# Fitting a minibinder to the helical face of a mobilization protein

The target was a mobilization protein, or possibly one domain of it, from the Rhizobium/Agrobacterium group: MGQRRERTIYLRVTTEEHAAIAQAAAQAKLTVVDFTRSVALSGAGAQPYYTDEDRLLLLCLREELRAEGCNLTRVLIALNRDGRFAEAPFKADLLKMQRVIAALCVELSARAKKITPQSRRD

The starting design was a 91-residue minibinder: SKEENYEKAYELALKAAKKDAKEKGYDIEEDELEELAEYIVDTIAEAIKEYKELGDDVDNDPGFFELLAEMYSLVISEDDLKKVYNLLKGN

Here is the predicted structure of the unmutated complex.
């Protein structure tokens, strides 16, 4: 169950500013309000606002990366058991890949959890 | 039960990652530490399964924890990884 949006920020804009914002929002497939919130939060150092579809995409990507991380772990185990891995010129690269995959999974999951995709009026 | 062992392993991994982050001065968010702990526990659980499929056991490979430590050295010690493993397998 996500956080409710209980506060309002009021902005006055010119006709030209509204048109520019509306065009950018449409290109991003967001409402003007959702787009404006996302940009403001990004500027404040907060996580970007994501749509429900974006949240699902992040979670799907996280799952695919976890599967690849598991596969790489299986390869690393096999290589390490052979006893020749310590001397392999690619050892550092493979360990880096695993650390990058882990970091990406952590980042994707944490961002998806922090985003409360309360449908804005559906 | 397996579920109970997982929860114990997860709590230990989370506690260890928080301690390590504090000692090293890392400013890591709680949600990130939670996901990292889950990732580490799941990796060890998958390794246990993989060794069984190869007709072996993690206990017979002393280099395994050195490998895990090299993968996760920034966030958890090799000794704590061994503790997580022992909880996860039910010891």
């Amino acid at each position: 169950m996500g956080q409710r949006r209980e506060r309002t920020i009021y902005l006055r804009v010119t006709t030209e500013e509204h048109a520019a914002i509306a065009q950018a929002a449409a290109q991003a497939k967001l409402t003007v309000v959702d787009f404006t919130r996302s940009v403001a939060l990004s500027g404040a150092g907060a996580q970007p606002y994501y749509t429900d579809e974006d949240r699902l995409l992040l979670l799907c990507l996280r799952e695919e990366l976890r599967a690849e991380g598991c596969n790489l772990t299986r390869v690393l185990i096999a290589l390490n058991r052979d006893g020749r891995f310590a001397e392999a010129p690619f050892k550092a690269d493979l360990l880096k890949m695993q650390r990058v995959i882990a970091a990406l999974c952590v980042e994707l999951s944490a961002r998806a959890k922090k985003i409360t995709p309360q449908s804005r009026r559906d | 039960s397996k579920e109970e062992n997982y929860e114990k392993a997860y709590e230990l991994a989370l506690k260890a990652a928080k301690k390590d982050a504090k000692e090293k001065g890392y400013d890591i968010e709680e949600d990130e530490l939670e996901e990292l702990a889950e990732y580490i526990v799941d990796t060890i659980a998958e390794a246990i399964k993989e060794y069984k499929e190869l007709g072996d056991d993690v206990d017979n490979d002393p280099g395994f924890f050195e490998l895990l430590a090299e993968m996760y050295s920034l966030v958890i010690s090799e000794d704590d990884l061994k503790k997580v493993y022992n909880l996860l397998k039910g010891n």

The site was mostly helical. The target's Arg62, Arg66, Arg74 and Arg81 supplied positive charge, while its Leu76, Ile77, Phe85 and Val106 offered nonpolar surface. The binder met them mainly with its second and third helices.

All structures and binding effects here were computed, not measured. Each step mutated the baseline, the best design up to that point.

## The second helix

Step 1 combined Tyr39Arg and Tyr51Trp. The binder's Tyr39 had rested on the target's Arg66, Ala102 and Cys105, and Tyr51 on its Ile77 and Arg81. The pair likely made a looser binder and was dropped. No reliable pose emerged. Positive charge beside the target's Arg66 or extra bulk at binder position 51 could have been responsible.

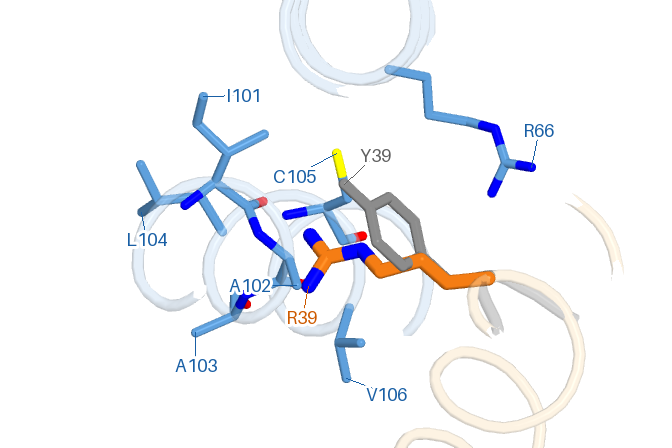
Tyr39Arg laid onto the earlier pose near the target's Arg66, Ala102 and Cys105, with the old side chain gray, the new one orange and target residues blue. Throughout, dashed lines are the polar contacts of just the one model drawn; the text goes by what most predictions agree on, which may be fewer bonds.

Step 2 was Glu35Gln. The glutamate had formed salt bridges with the target's Arg62 and Arg66, touched Val106 and hydrogen-bonded to Ser109. The predicted effect on the binder's hold was to loosen it, so the glutamate stayed. The variant could not be placed confidently. Glutamine keeps roughly the same shape without the charge, suggesting that the charge mattered.

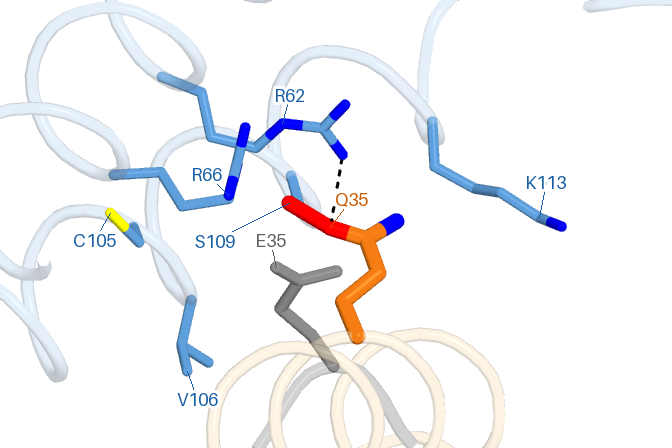
Glu35Gln with the target's Arg62, Arg66, Val106 and Ser109.

## Around the target's Asn80

Step 3 paired Glu7Gln with Gly63Ser. Glu7, in the binder's first helix, had no consistent partner, and Gly63, in its third, only grazed the target's Asn80. Together they improved predicted binding and became the baseline. Ser63 hydrogen-bonded to Asn80, while Gln7 stayed clear of the target. That bond was a plausible cause, though neither mutation was tested alone.

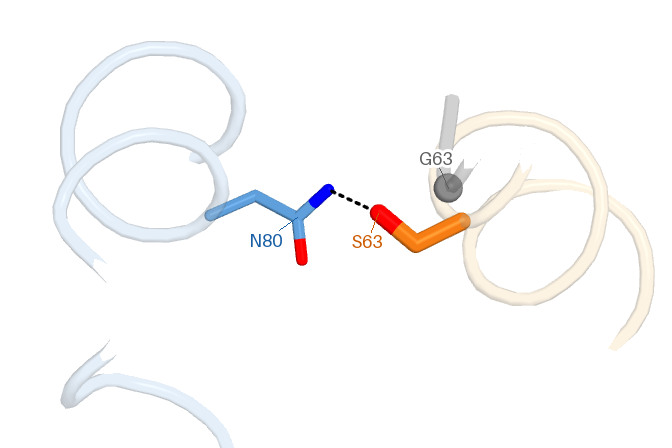
Gly63Ser beside the target's Asn80.

## Along the target's arginines

Step 4 brought Tyr39Phe and Leu54Ala. Tyr39 had lain against the target's Arg66, Ala102 and Cys105, and Leu54 against its Arg81. The result was likely a far looser binder, and it was discarded. With no trustworthy pose, the loss of the tyrosine's hydroxyl could not be separated from the loss of the leucine's packing.

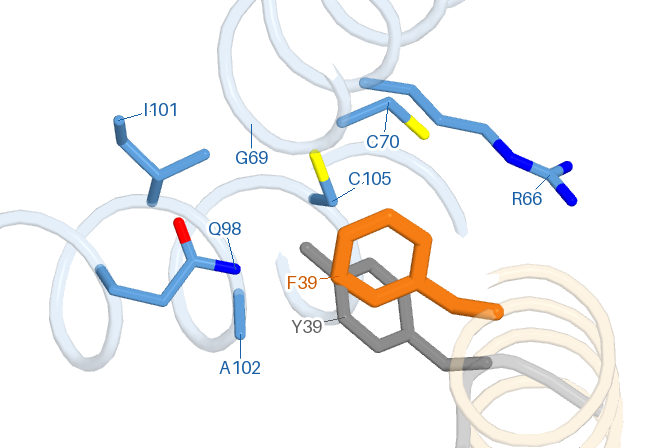
Tyr39Phe among the target's Arg66, Ala102 and Cys105.

Step 5 made Glu46Ile and Asp56Arg. Glu46 had touched the target's Cys70 and paired with its Arg74, while Asp56, in a binder loop, had paired with its Arg81. The modelled hold became far looser, and neither was kept. No convincing pose was found, but removing both acids and aiming an arginine at Arg81 probably traded attraction for repulsion.

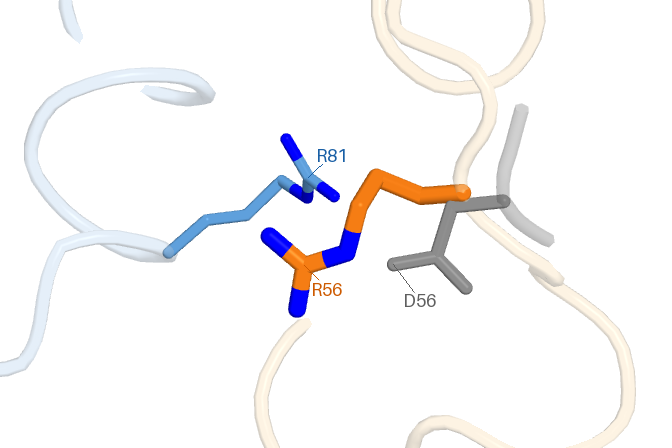
Asp56Arg laid onto the earlier pose beside the target's Arg81.

Step 6 tried Glu38Arg and Asp42Val. These acids had formed salt bridges with the target's Arg62 and Arg66, respectively. The variant sharply reduced predicted binding and was set aside. Its placement was also uncertain. A less negative binder surface may have suited these arginines poorly.

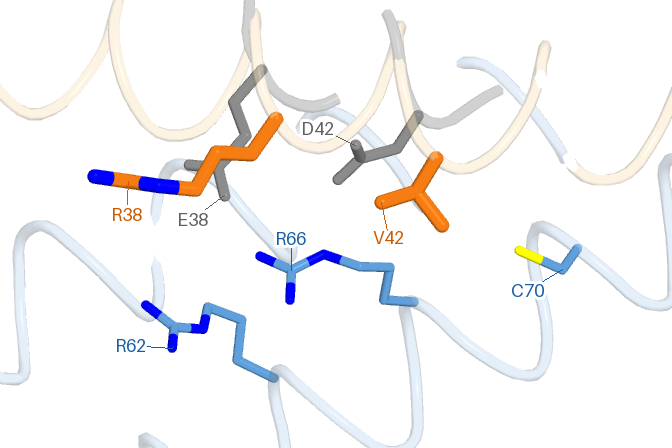
Glu38Arg and Asp42Val near the target's Arg62, Arg66 and Cys70.

## Beside the target's Glu107

Step 7 was Glu32Arg. The binder's glutamate had leaned on the target's Val106, close to the similarly charged Glu107. The mutation likely made a tighter binder, and it joined the baseline. Arg32 packed against Val106 and Ala110 and formed a salt bridge with Glu107. Turning repulsion into attraction apparently outweighed sitting near the target's positive Arg111 and Lys114.

Other contacts shifted too. The binder's Glu35 left the target's Arg62 for Lys113, and its Glu46 lost the bridge to Arg74.

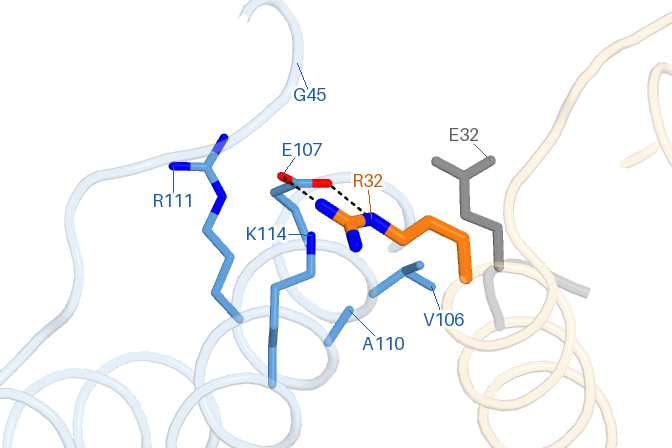
Glu32Arg with the target's Val106, Glu107, Ala110, Arg111 and Lys114.

## The middle of the interface

Step 8 combined Glu46Ile and Leu67Phe. Glu46 had been touching the target's Cys70, and Leu67 its Leu76. The predicted hold was far looser, so the baseline stood. Yet Ile46 added the target's Thr73, and Phe67 added its Phe85 and Leu95. These contacts did not explain the loss, though a missing acid or an oversized ring might have.

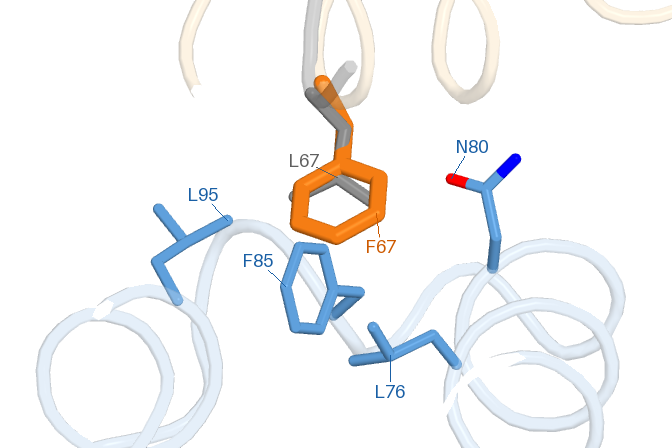
Leu67Phe against the target's Leu76, Asn80, Phe85 and Leu95.

Step 9 was Thr43Asn, at a threonine that just brushed the target's Thr73. It did essentially nothing to predicted binding and was not adopted. Asn43 found no lasting partner, so one marginal polar residue seemed to have replaced another.

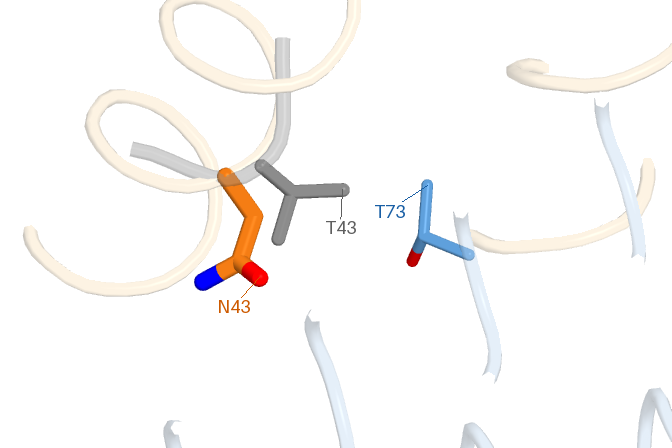
Thr43Asn near the target's Thr73.

Step 10 was Asp42Trp. By now the aspartate only skimmed the target's Arg66. The binder was likely neither tighter nor looser, and Asp42 stayed. The tryptophan lay against the target's Arg66 and Cys70, perhaps gaining about as much from packing as it lost in charge.

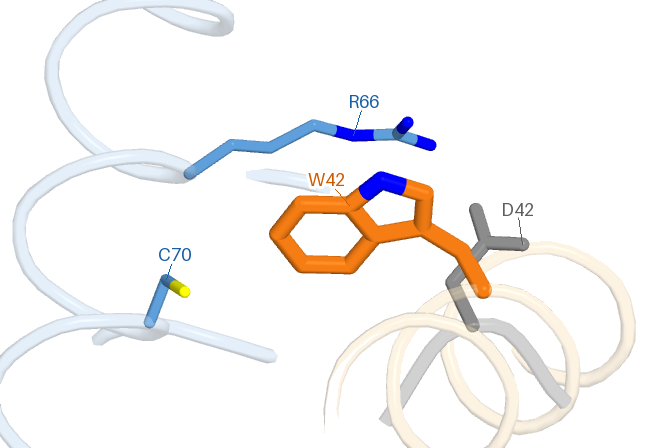
Asp42Trp with the target's Arg66 and Cys70.

## Around the target's Ser109 and Lys113

Step 11 joined Glu35Leu with Leu54Thr. Glu35 had packed on the target's Val106, Ser109 and Ala110 and paired with its Lys113, while Leu54 hardly reached its Arg81. The computed hold loosened, and both were dropped. Thr54 gained a hydrogen bond to Arg81, and Leu35 kept most of the packing but lost Lys113. The missing salt bridge was the likelier cost.

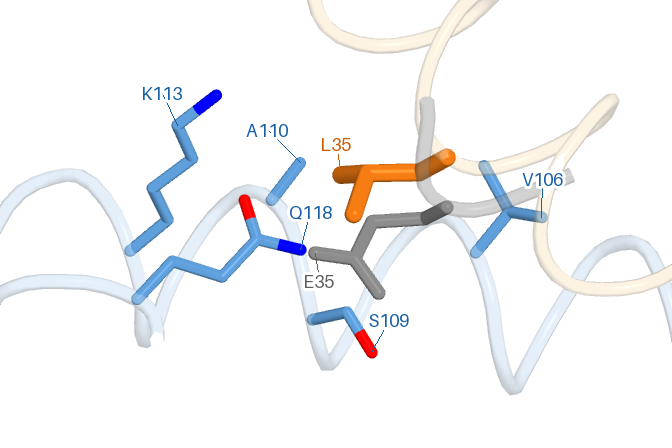
Glu35Leu facing the target's Val106, Ser109, Ala110 and Lys113.

Step 12 made Glu35Thr and Glu38Lys. Glu35 still had those contacts, and Glu38 had no regular partner. The pair reduced predicted binding and was not kept. Thr35 hydrogen-bonded to the target's Ser109 but lost its Lys113, while Lys38 brought positive charge near its Arg66. Either could have hurt, although every replacement for Glu35 had removed its charge and fared worse.

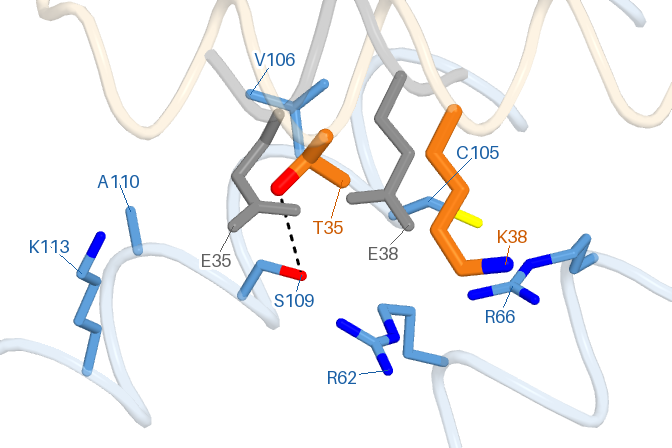
Glu35Thr and Glu38Lys with the target's Arg66, Ser109 and Lys113.

## From the target's Arg66 to Phe85

Step 13 paired Ala47Leu with Leu67Val. Ala47 had scarcely met the target's Ile77, and Leu67 had rested on its Leu76. Together they likely made a tighter binder and became the baseline. Leu47 reached the target's Cys70 and Thr73, while Val67 touched its Leu76, Ile77, Asn80 and Phe85. The binder's Glu46 also gained a salt bridge to the target's Arg66, as did Asp61 to Arg81. Growing one side chain while trimming another may have seated the helices better, but the credit could not be divided.

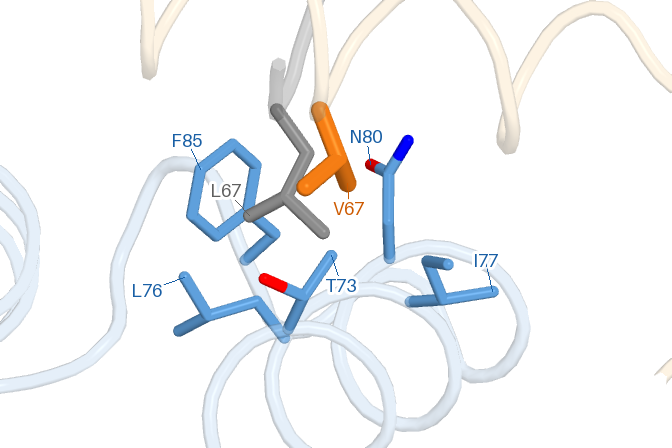
Leu67Val, with the old binder laid onto the new pose, among the target's Leu76, Ile77, Asn80 and Phe85.

Step 14 combined Thr43Asn and Lys83Glu. Thr43 now grazed the target's Arg66 and Cys70, and Lys83, in the binder's fourth helix, had no stable contact. The predicted hold was about the same, leaving the baseline unchanged. Asn43 stayed marginal and Glu83 found no partner, which probably explained the indifference.

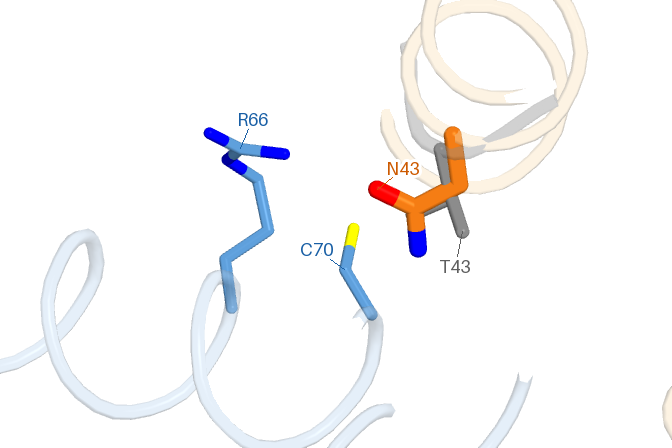
Thr43Asn beside the target's Arg66 and Cys70.

Step 15 made Glu50Asn and Glu66Leu. The binder's Glu50 had formed a salt bridge with the target's Arg74, and its Glu66 a hydrogen bond with the target's Asn80. The variant reduced computed binding and was rejected. Both new residues barely reached those partners, so the lost polar contacts were the probable cause.

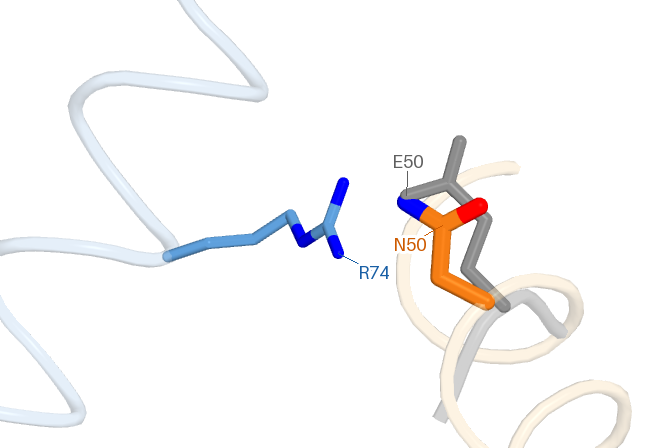
Glu50Asn near the target's Arg74.

Step 16 tested Thr43Asn alone, again where threonine lightly touched the target's Arg66 and Cys70. The binder was likely neither tighter nor looser, and threonine remained. Asn43 hydrogen-bonded to Arg66, but the binder's Leu47 lost the target's Cys70, possibly cancelling the gain.

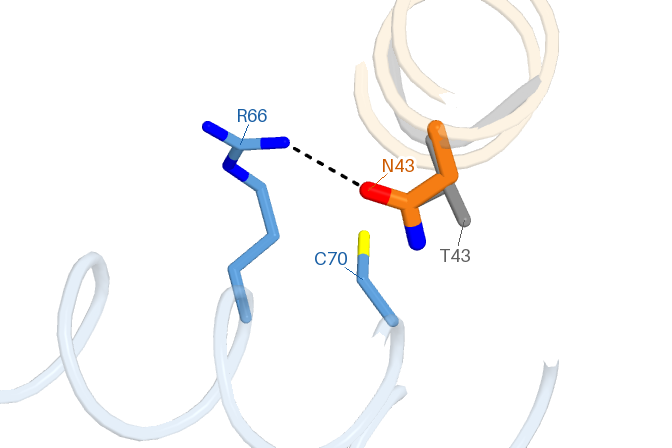
Thr43Asn with the target's Arg66 and Cys70.

## What this target wants

The best design came from step 13 and carried Glu7Gln, Glu32Arg, Ala47Leu, Gly63Ser and Leu67Val. It was predicted to bind far better than the start, with a confidently modelled interface.

Its sequence was: SKEENYQKAYELALKAAKKDAKEKGYDIEEDRLEELAEYIVDTIAELIKEYKELGDDVDNDPSFFEVLAEMYSLVISEDDLKKVYNLLKGN

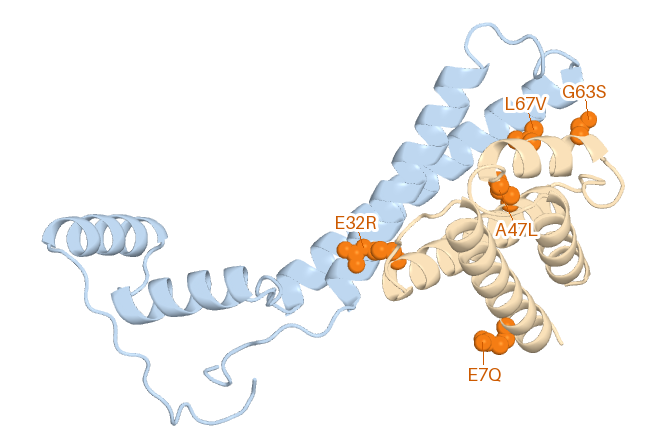
The final complex, with the target pale blue, the binder pale orange and side chains that differ from the start as orange spheres.

The predictions favored matching charge locally. Binder acids at 35 and 38 faced the target's Lys113, at 46 its Arg66, at 50 its Arg74, and at 56 and 61 its Arg81. Position 32, opposite the target's Glu107, preferred arginine.

Among uncharged residues, the predictions favored retaining the binder's Tyr39 over the target's Ala102 and Cys105, and Tyr51 over its Ile77. They also favored Leu47 against the target's Cys70 and Thr73, compact Val67 by its Leu76 and Phe85, and small, polar Ser63 by its Asn80. All of these were tested only in paired mutations.

The changes to avoid, by these predictions, were neutralizing Glu35 and, less certainly, stripping acids from 46 or 50, putting positive charge at 38, 39 or 56, or placing a large ring at 67. Extra contacts at binder positions 42 and 43 brought no predicted gain.